The binder covers a patch of β-strands and adjoining loops on a PrcB C-terminal domain-containing protein from Paenibacillus. This surface mixes hydrophobic side chains with polar and charged ones, and the binder, an 89-residue minibinder, lays two helices across it. All structures and binding effects described here come from computation, not from measurement.

Target sequence: MDRNNRFRALFPGTGGLQHADPAPLRHLSIGIEPLNQEVNRVVIRAEAPHPGYGIRVMGIYFSGGRALIYVEAVRPDPSVMHPQVISAVQTVTYIDNTYTPLFPPEYEKYISPWI

Starting binder sequence: DEEEEEEIQAFIRDVSQILEAMREDKRAKGGSDELSDSERQQLARLLKKLIKRYRNKEFDVYLVILNSLLMAILGLSSDAASSIISSIR

Each variant is made from the working design, the best one so far, and is compared with it. Substitutions are always in the binder.

## Variant 1: Met22→Tyr

The predicted binding call for Met22→Tyr is a large loss. Met22, in the binder's first helix, rests against target Tyr94 and shares a backbone hydrogen bond with it. Tyrosine still touches Tyr94, and binder Ala21 now does too, but that hydrogen bond disappears. A rigid ring may fit here less well than flexible methionine.

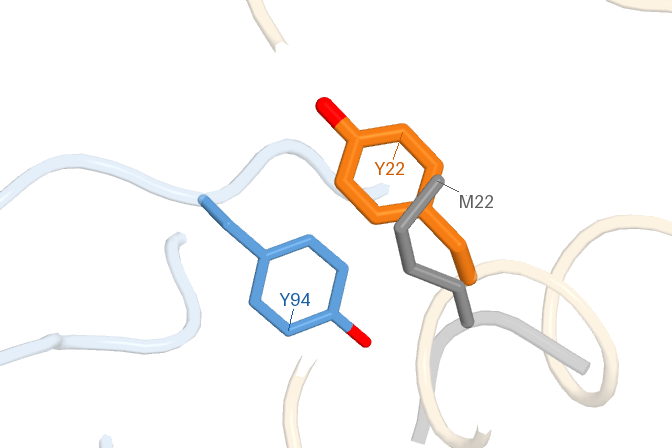
Met22→Tyr beside target Tyr94, with the old side chain in gray, the new one in orange and the target's residues in blue. In every panel, a dashed line is a polar contact in that particular model; the description keeps to bonds found in a majority of the models.

## Variant 2: Asp25→Glu

Asp25→Glu is predicted to weaken binding greatly. Asp25, further along the first helix, forms a salt bridge with target Arg41, hydrogen-bonds to Tyr94 and lies against Val92. With glutamate, no reliable bound arrangement emerges. The charge is unchanged, so the extra methylene probably carries the carboxylate out of position.

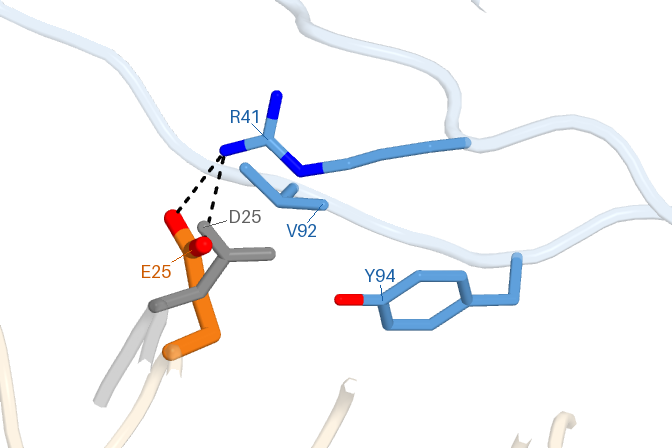
Asp25→Glu with target Arg41, Val92 and Tyr94.

## Variant 3: Met22→Gln

Modelled binding under Met22→Gln is severely impaired. Glutamine retains both the backbone hydrogen bond and the packing with target Tyr94, and binder Ala21 gains contact with that residue, so the contacts do not explain the loss. A polar amide may be a poor replacement for methionine's nonpolar tip.

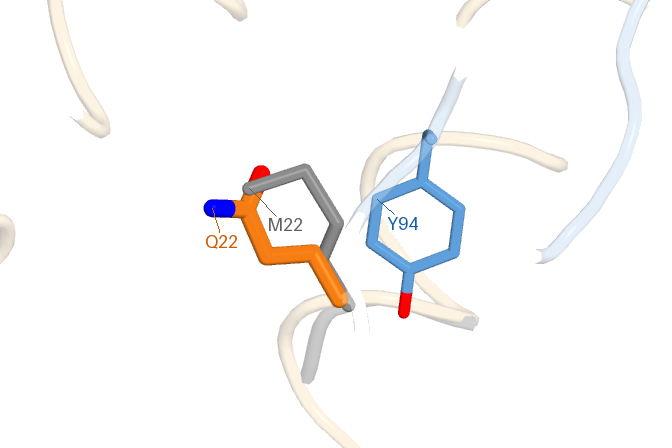
Met22→Gln next to target Tyr94.

## Variant 4: Asp14→Ser

For predicted binding, Asp14→Ser is beneficial. Asp14, in the first helix, only grazes target Asn36. Serine hydrogen-bonds to Asn36 and Glu38 and adds a backbone hydrogen bond with Asn36, while binder Leu50 gains contact with target Val39. A small, neutral hydroxyl plausibly suits a spot where aspartate would be repelled by Glu38. Ser14 joins the working design.

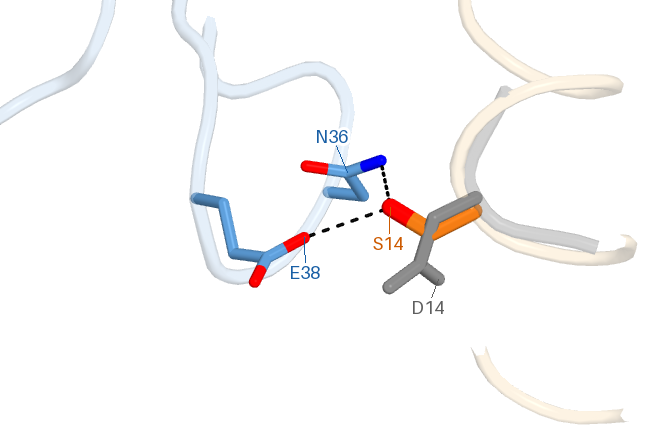
Asp14→Ser with target Asn36 and Glu38.

## Variant 5: Met22→Asn

Met22→Asn is flagged for a large predicted affinity loss. Methionine leans on target Tyr94 in the working design, whereas the asparagine variant has no dependable placement on the target. Shorter and more polar, asparagine is probably unable to cover the ring in the same way.

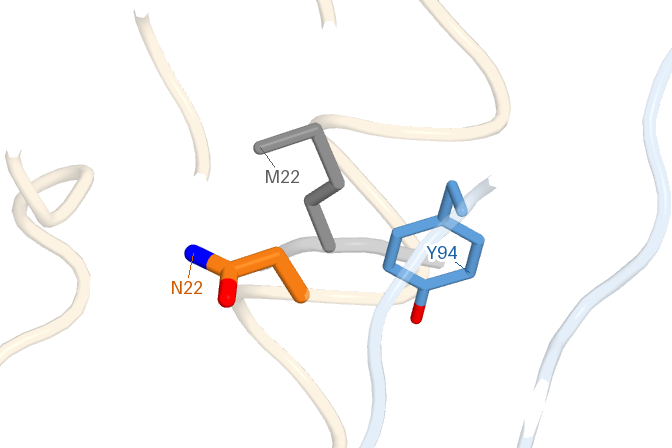
Met22→Asn near target Tyr94.

## Variant 6: Asp25→Thr and Lys49→Phe

The computed binding call for Asp25→Thr with Lys49→Phe is a large loss. Thr25 maintains contact with target Val92 and the hydrogen bond to Tyr94, but gives up the salt bridge with Arg41. In the second helix, Lys49 has a salt bridge with target Asp96 and a hydrogen bond to Thr98, whereas phenylalanine simply lies against Glu38, Asp96 and Thr98.

Binder Ala21 gains contact with Tyr94, but Ser14 loses its backbone bond with Asn36 and Leu50 leaves Val39. Removing the charge pairs is a likely cause, though the cost cannot be divided between the substitutions.

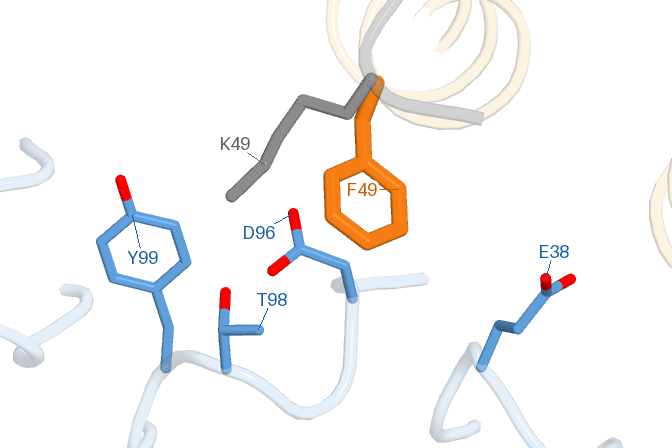
Lys49→Phe among target Glu38, Asp96, Thr98 and Tyr99.

## Variant 7: Ile18→Tyr and Leu50→Ile

Together, Ile18→Tyr and Leu50→Ile are expected to weaken binding sharply. Ile18, in the first helix, sits against target Leu35 and Val39; tyrosine touches Leu35 and Tyr94 instead. In the second helix, Leu50 contacts target Glu38 and Val39, but isoleucine reaches only Glu38. Binder Gln17 also loses its hydrogen bond to Asn36, while Ala21 meets Tyr94. The ring's bulk or isoleucine's different branching could disturb the fit, and neither is tested alone.

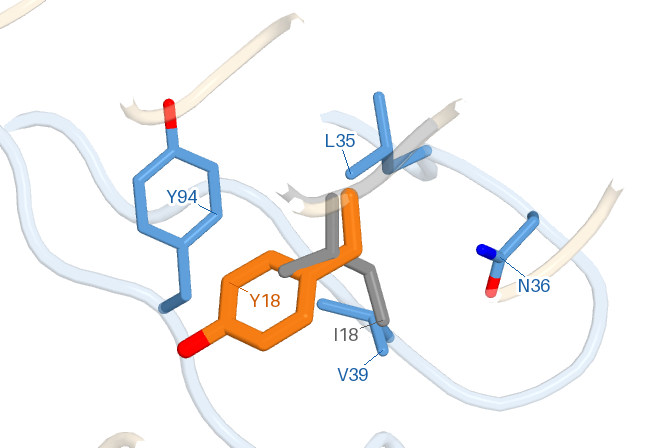
Ile18→Tyr with target Leu35, Asn36, Val39 and Tyr94.

## Variant 8: Gln17→Asp

Predicted binding under Gln17→Asp is impaired. Gln17 reaches from the first helix to hydrogen-bond with target Asn36, while aspartate merely brushes Leu35 and Asn36. The shorter side chain probably cannot span the gap, and it has no hydrogen to donate.

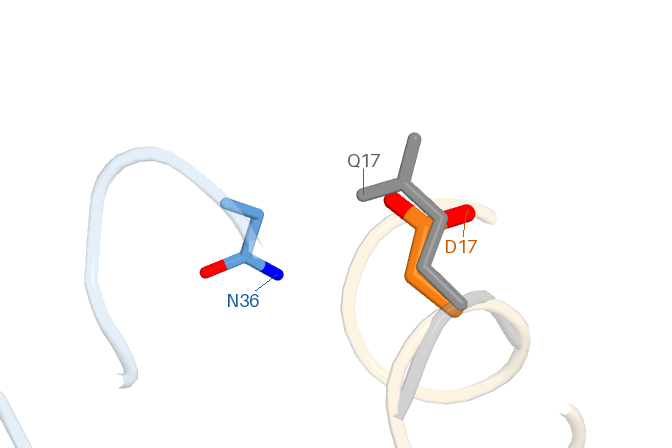
Gln17→Asp beside target Asn36.

## Variant 9: Leu46→Phe

For modelled binding, Leu46→Phe is highly detrimental. Leu46, in the second helix, nestles among target Val39, Tyr94 and Asp96. With phenylalanine, the complex cannot be modelled with confidence. Both side chains are hydrophobic, which suggests that this space is too tight or the wrong shape for a ring.

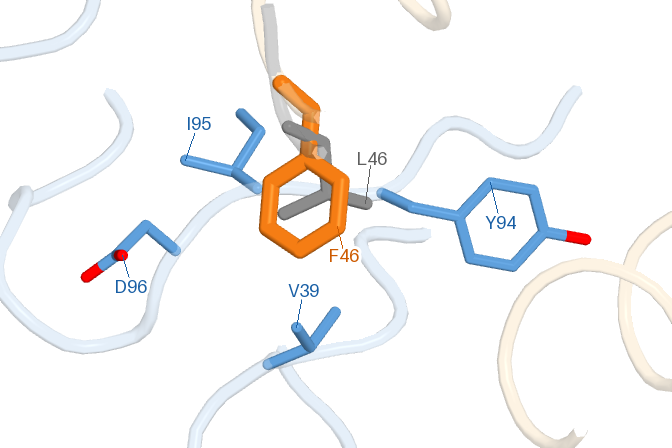
Leu46→Phe among target Val39, Tyr94, Ile95 and Asp96.

## Variant 10: Ala21→Gly and Lys29→Pro

The pair Ala21→Gly and Lys29→Pro is flagged for a predicted affinity loss. Both positions lie in the first helix. Glycine preserves the backbone hydrogen bond with target Tyr94 but lacks the methyl group that touches Leu35. Proline gives up lysine's hydrogen bond to target Thr91 and finds no lasting contact.

Binder Gln17 picks up contact with Leu35, and Ser14 loses its backbone bond with Asn36. Glycine and proline both tend to destabilize helices, so either substitution may contribute.

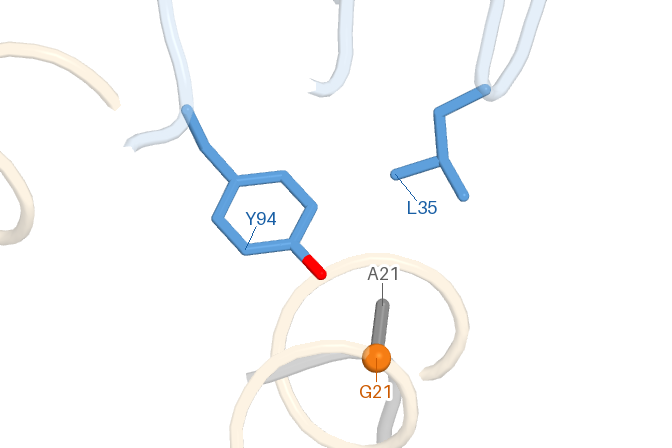
Ala21→Gly with target Leu35 and Tyr94.

## Variant 11: Ala21→Leu

The predicted binding call for Ala21→Leu is a large loss. Alanine sits close to the target, touching Leu35 and sharing a backbone hydrogen bond with Tyr94. The leucine variant yields no trustworthy bound structure. Its larger side chain probably holds the helix away from the target's strands.

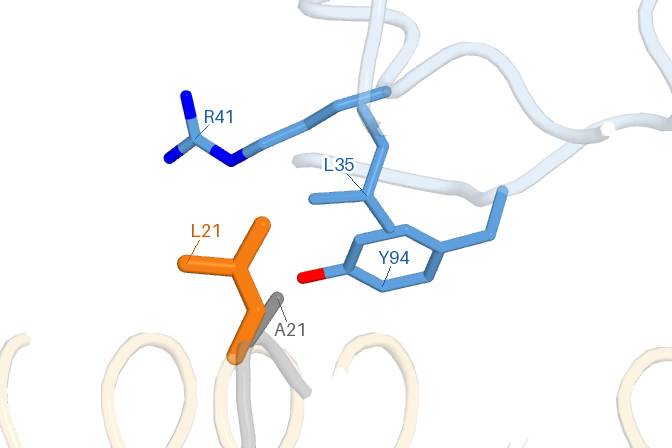
Ala21→Leu with target Leu35, Arg41 and Tyr94.

## Variant 12: Leu50→Trp

Leu50→Trp is computed to weaken binding greatly. Tryptophan stays against target Glu38 and adds a hydrogen bond to it, but loses leucine's contact with Val39. Binder Ser14 also loses its hydrogen bonds with Asn36 and Glu38. The bulky indole appears to disrupt the neighbouring polar network, at a cost that its own new bond does not repay.

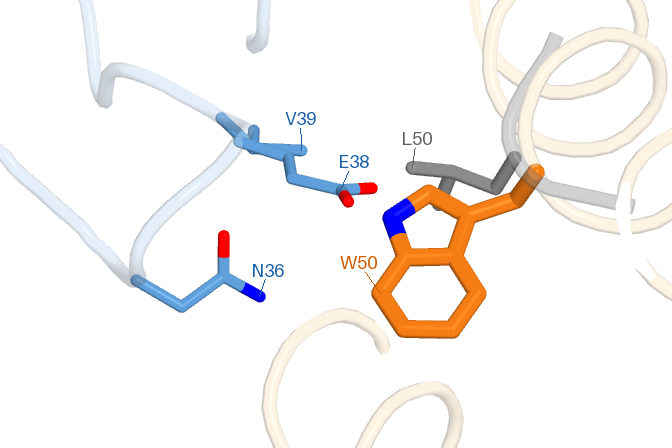
Leu50→Trp with target Asn36, Glu38 and Val39.

## Variant 13: Met22→Tyr with Ser14 in place

Expected binding under Met22→Tyr, now in the Ser14 design, is severely impaired. Tyrosine takes over methionine's contact with target Tyr94, and binder Ala21 again touches that residue, but Ser14 loses its backbone bond with Asn36. The same outcome in both backgrounds suggests a poor fit of the ring itself, perhaps one that shifts the helix.

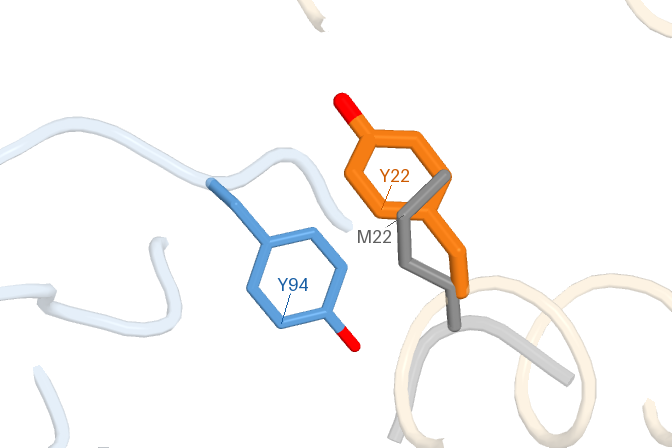
Met22→Tyr against target Tyr94.

## Variant 14: Ser14→Arg

For predicted binding, Ser14→Arg is strongly detrimental. Serine hydrogen-bonds to target Asn36 and Glu38, whereas arginine leaves the binder without a credible docked position. A positive charge might seem a good match for Glu38, but the site apparently calls for a small side chain as well as a compatible one.

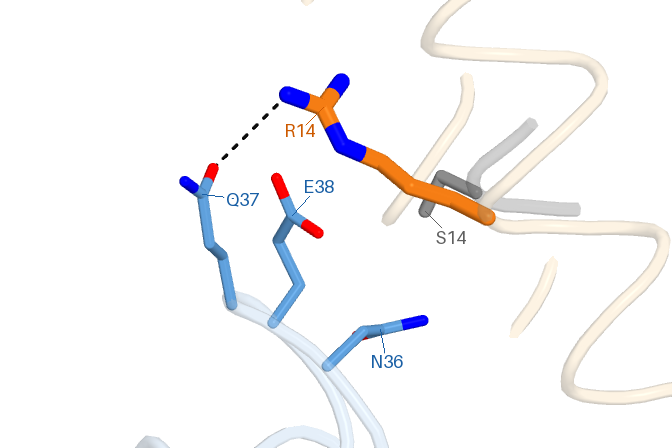
Ser14→Arg near target Asn36, Gln37 and Glu38.

## Variant 15: Asp25→Gln

Asp25→Gln is flagged for a large computed affinity loss. Aspartate engages target Arg41, Val92 and Tyr94, and with glutamine no convincing complex forms. Glutamine has the extra length of glutamate and also lacks the charge to pair with Arg41. Taken together, these variants suggest a need for aspartate's short reach.

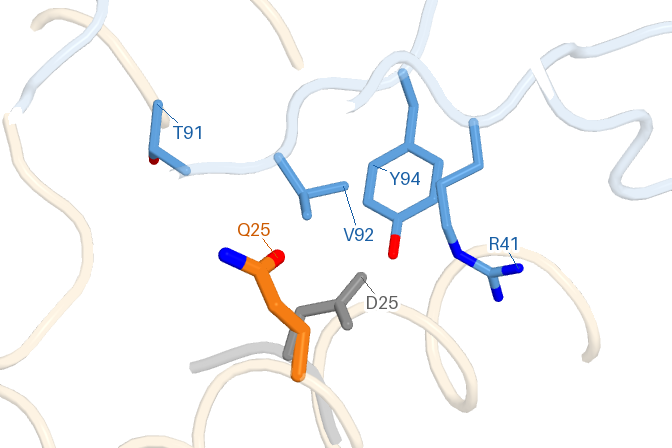
Asp25→Gln with target Arg41, Thr91, Val92 and Tyr94.

## Variant 16: Leu50→Tyr

The modelled binding call for Leu50→Tyr is a loss. Tyrosine retains leucine's contacts with target Glu38 and Val39 and adds a hydrogen bond to Asn36, but binder Ser14 loses its bond to Glu38. The penalty is milder than with tryptophan, consistent with a smaller ring disturbing less of the network around Ser14.

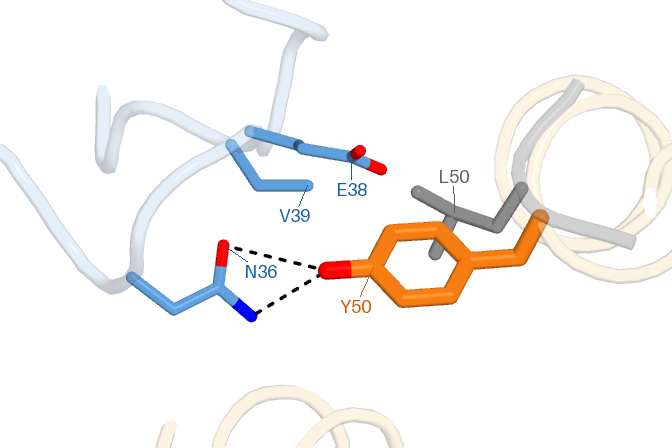
Leu50→Tyr with target Asn36, Glu38 and Val39.

## Variant 17: Ile18→Leu and Arg45→Leu

In combination, Ile18→Leu and Arg45→Leu are predicted to strengthen binding. Leu18 stays against target Leu35 and trades isoleucine's contact with Val39 for one with Tyr94. In the second helix, Arg45 lies on target Phe62, while Leu45 has no persistent contact. Further along, binder Arg53 gains hydrogen bonds to target Asn97 and the backbone of Glu38, and binder Tyr54 settles against Glu38.

The gain may reflect better seating of the helices, but neither substitution can be credited alone. Tyr18 reaches the same target residues as Leu18 in a variant that fares far worse, so touching Tyr94 is no guarantee. Both leucines enter the working design.

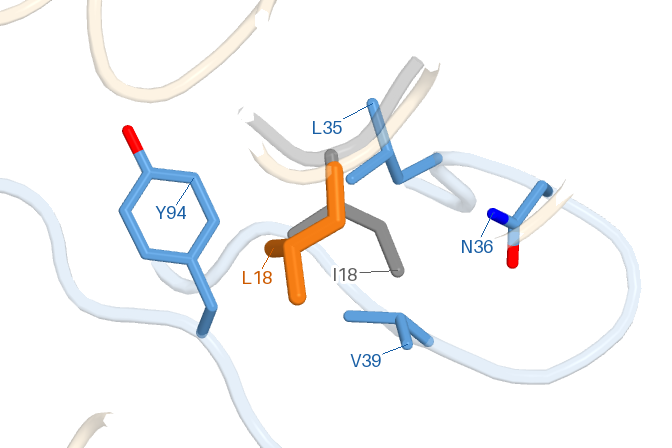
Ile18→Leu with target Leu35, Asn36, Val39 and Tyr94.

## Variant 18: Ala21→Ser

Predicted binding under Ala21→Ser is essentially preserved. Alanine now touches only target Leu35. Serine keeps that contact and adds packing and hydrogen bonding with Tyr94, and binder Met22 regains its backbone bond with Tyr94. The added contacts bring no clear benefit, possibly because burying a hydroxyl costs about as much as it returns. The working design keeps Ala21.

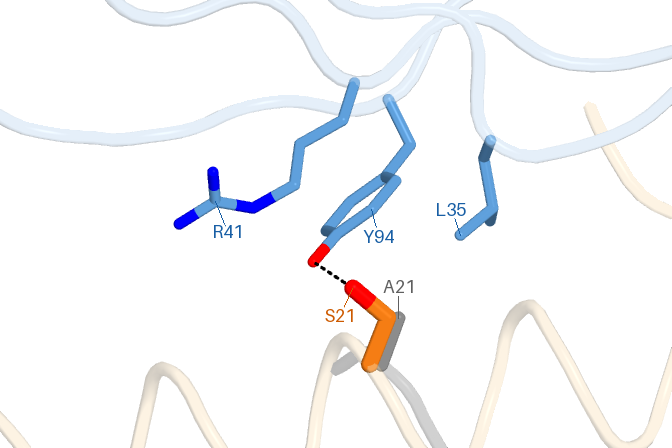
Ala21→Ser with target Leu35, Arg41 and Tyr94.

## The resulting design

The best design overall is variant 17, which carries Asp14→Ser, Ile18→Leu and Arg45→Leu. It is predicted to bind far better than the starting design, and its interface is modelled with confidence.

Final binder sequence: DEEEEEEIQAFIRSVSQLLEAMREDKRAKGGSDELSDSERQQLALLLKKLIKRYRNKEFDVYLVILNSLLMAILGLSSDAASSIISSIR

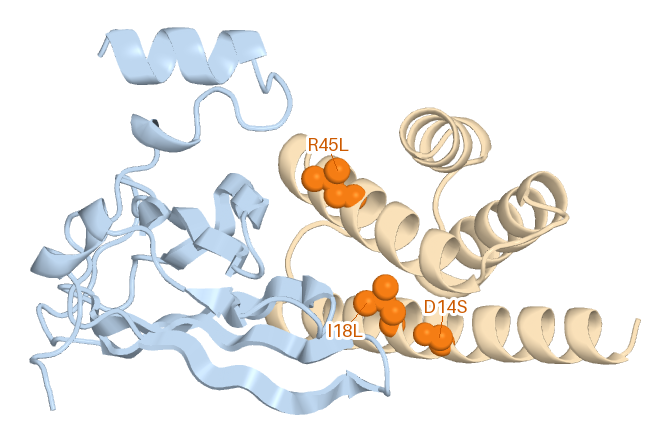
The whole final complex, with the target in pale blue, the binder in pale orange and the side chains that differ from the start as orange spheres.

## What this target wants

The predictions favor closely fitting, non-aromatic side chains over target Leu35, Val39 and Tyr94. In the binder these are Leu18, Met22, Leu46 and Leu50, along with a small residue at position 21, where alanine and serine fare about equally.

Around that core, they favor polar groups of the right length. Binder Asp25 pairs with target Arg41 and bonds to Tyr94, the small Ser14 bonds to Asn36 and Glu38, and the longer Gln17 reaches Asn36. In the second helix of the final model, Arg53 forms salt bridges with target Glu38 and Asp96, Tyr54 bonds to Glu38, and Ser38 bonds to the backbone of Met58, although none of these three is varied. Binder Lys49, changed only as part of a pair, ends up against target Phe62 and Tyr99.

The predictions disfavor aromatic rings at binder positions 22, 46 and 50, amides in place of Met22, large side chains at 14 and 21, longer replacements for Asp25, and aspartate at 14 or 17. They also argue against gaining a new hydrogen bond at the expense of the existing network around target Asn36 and Glu38.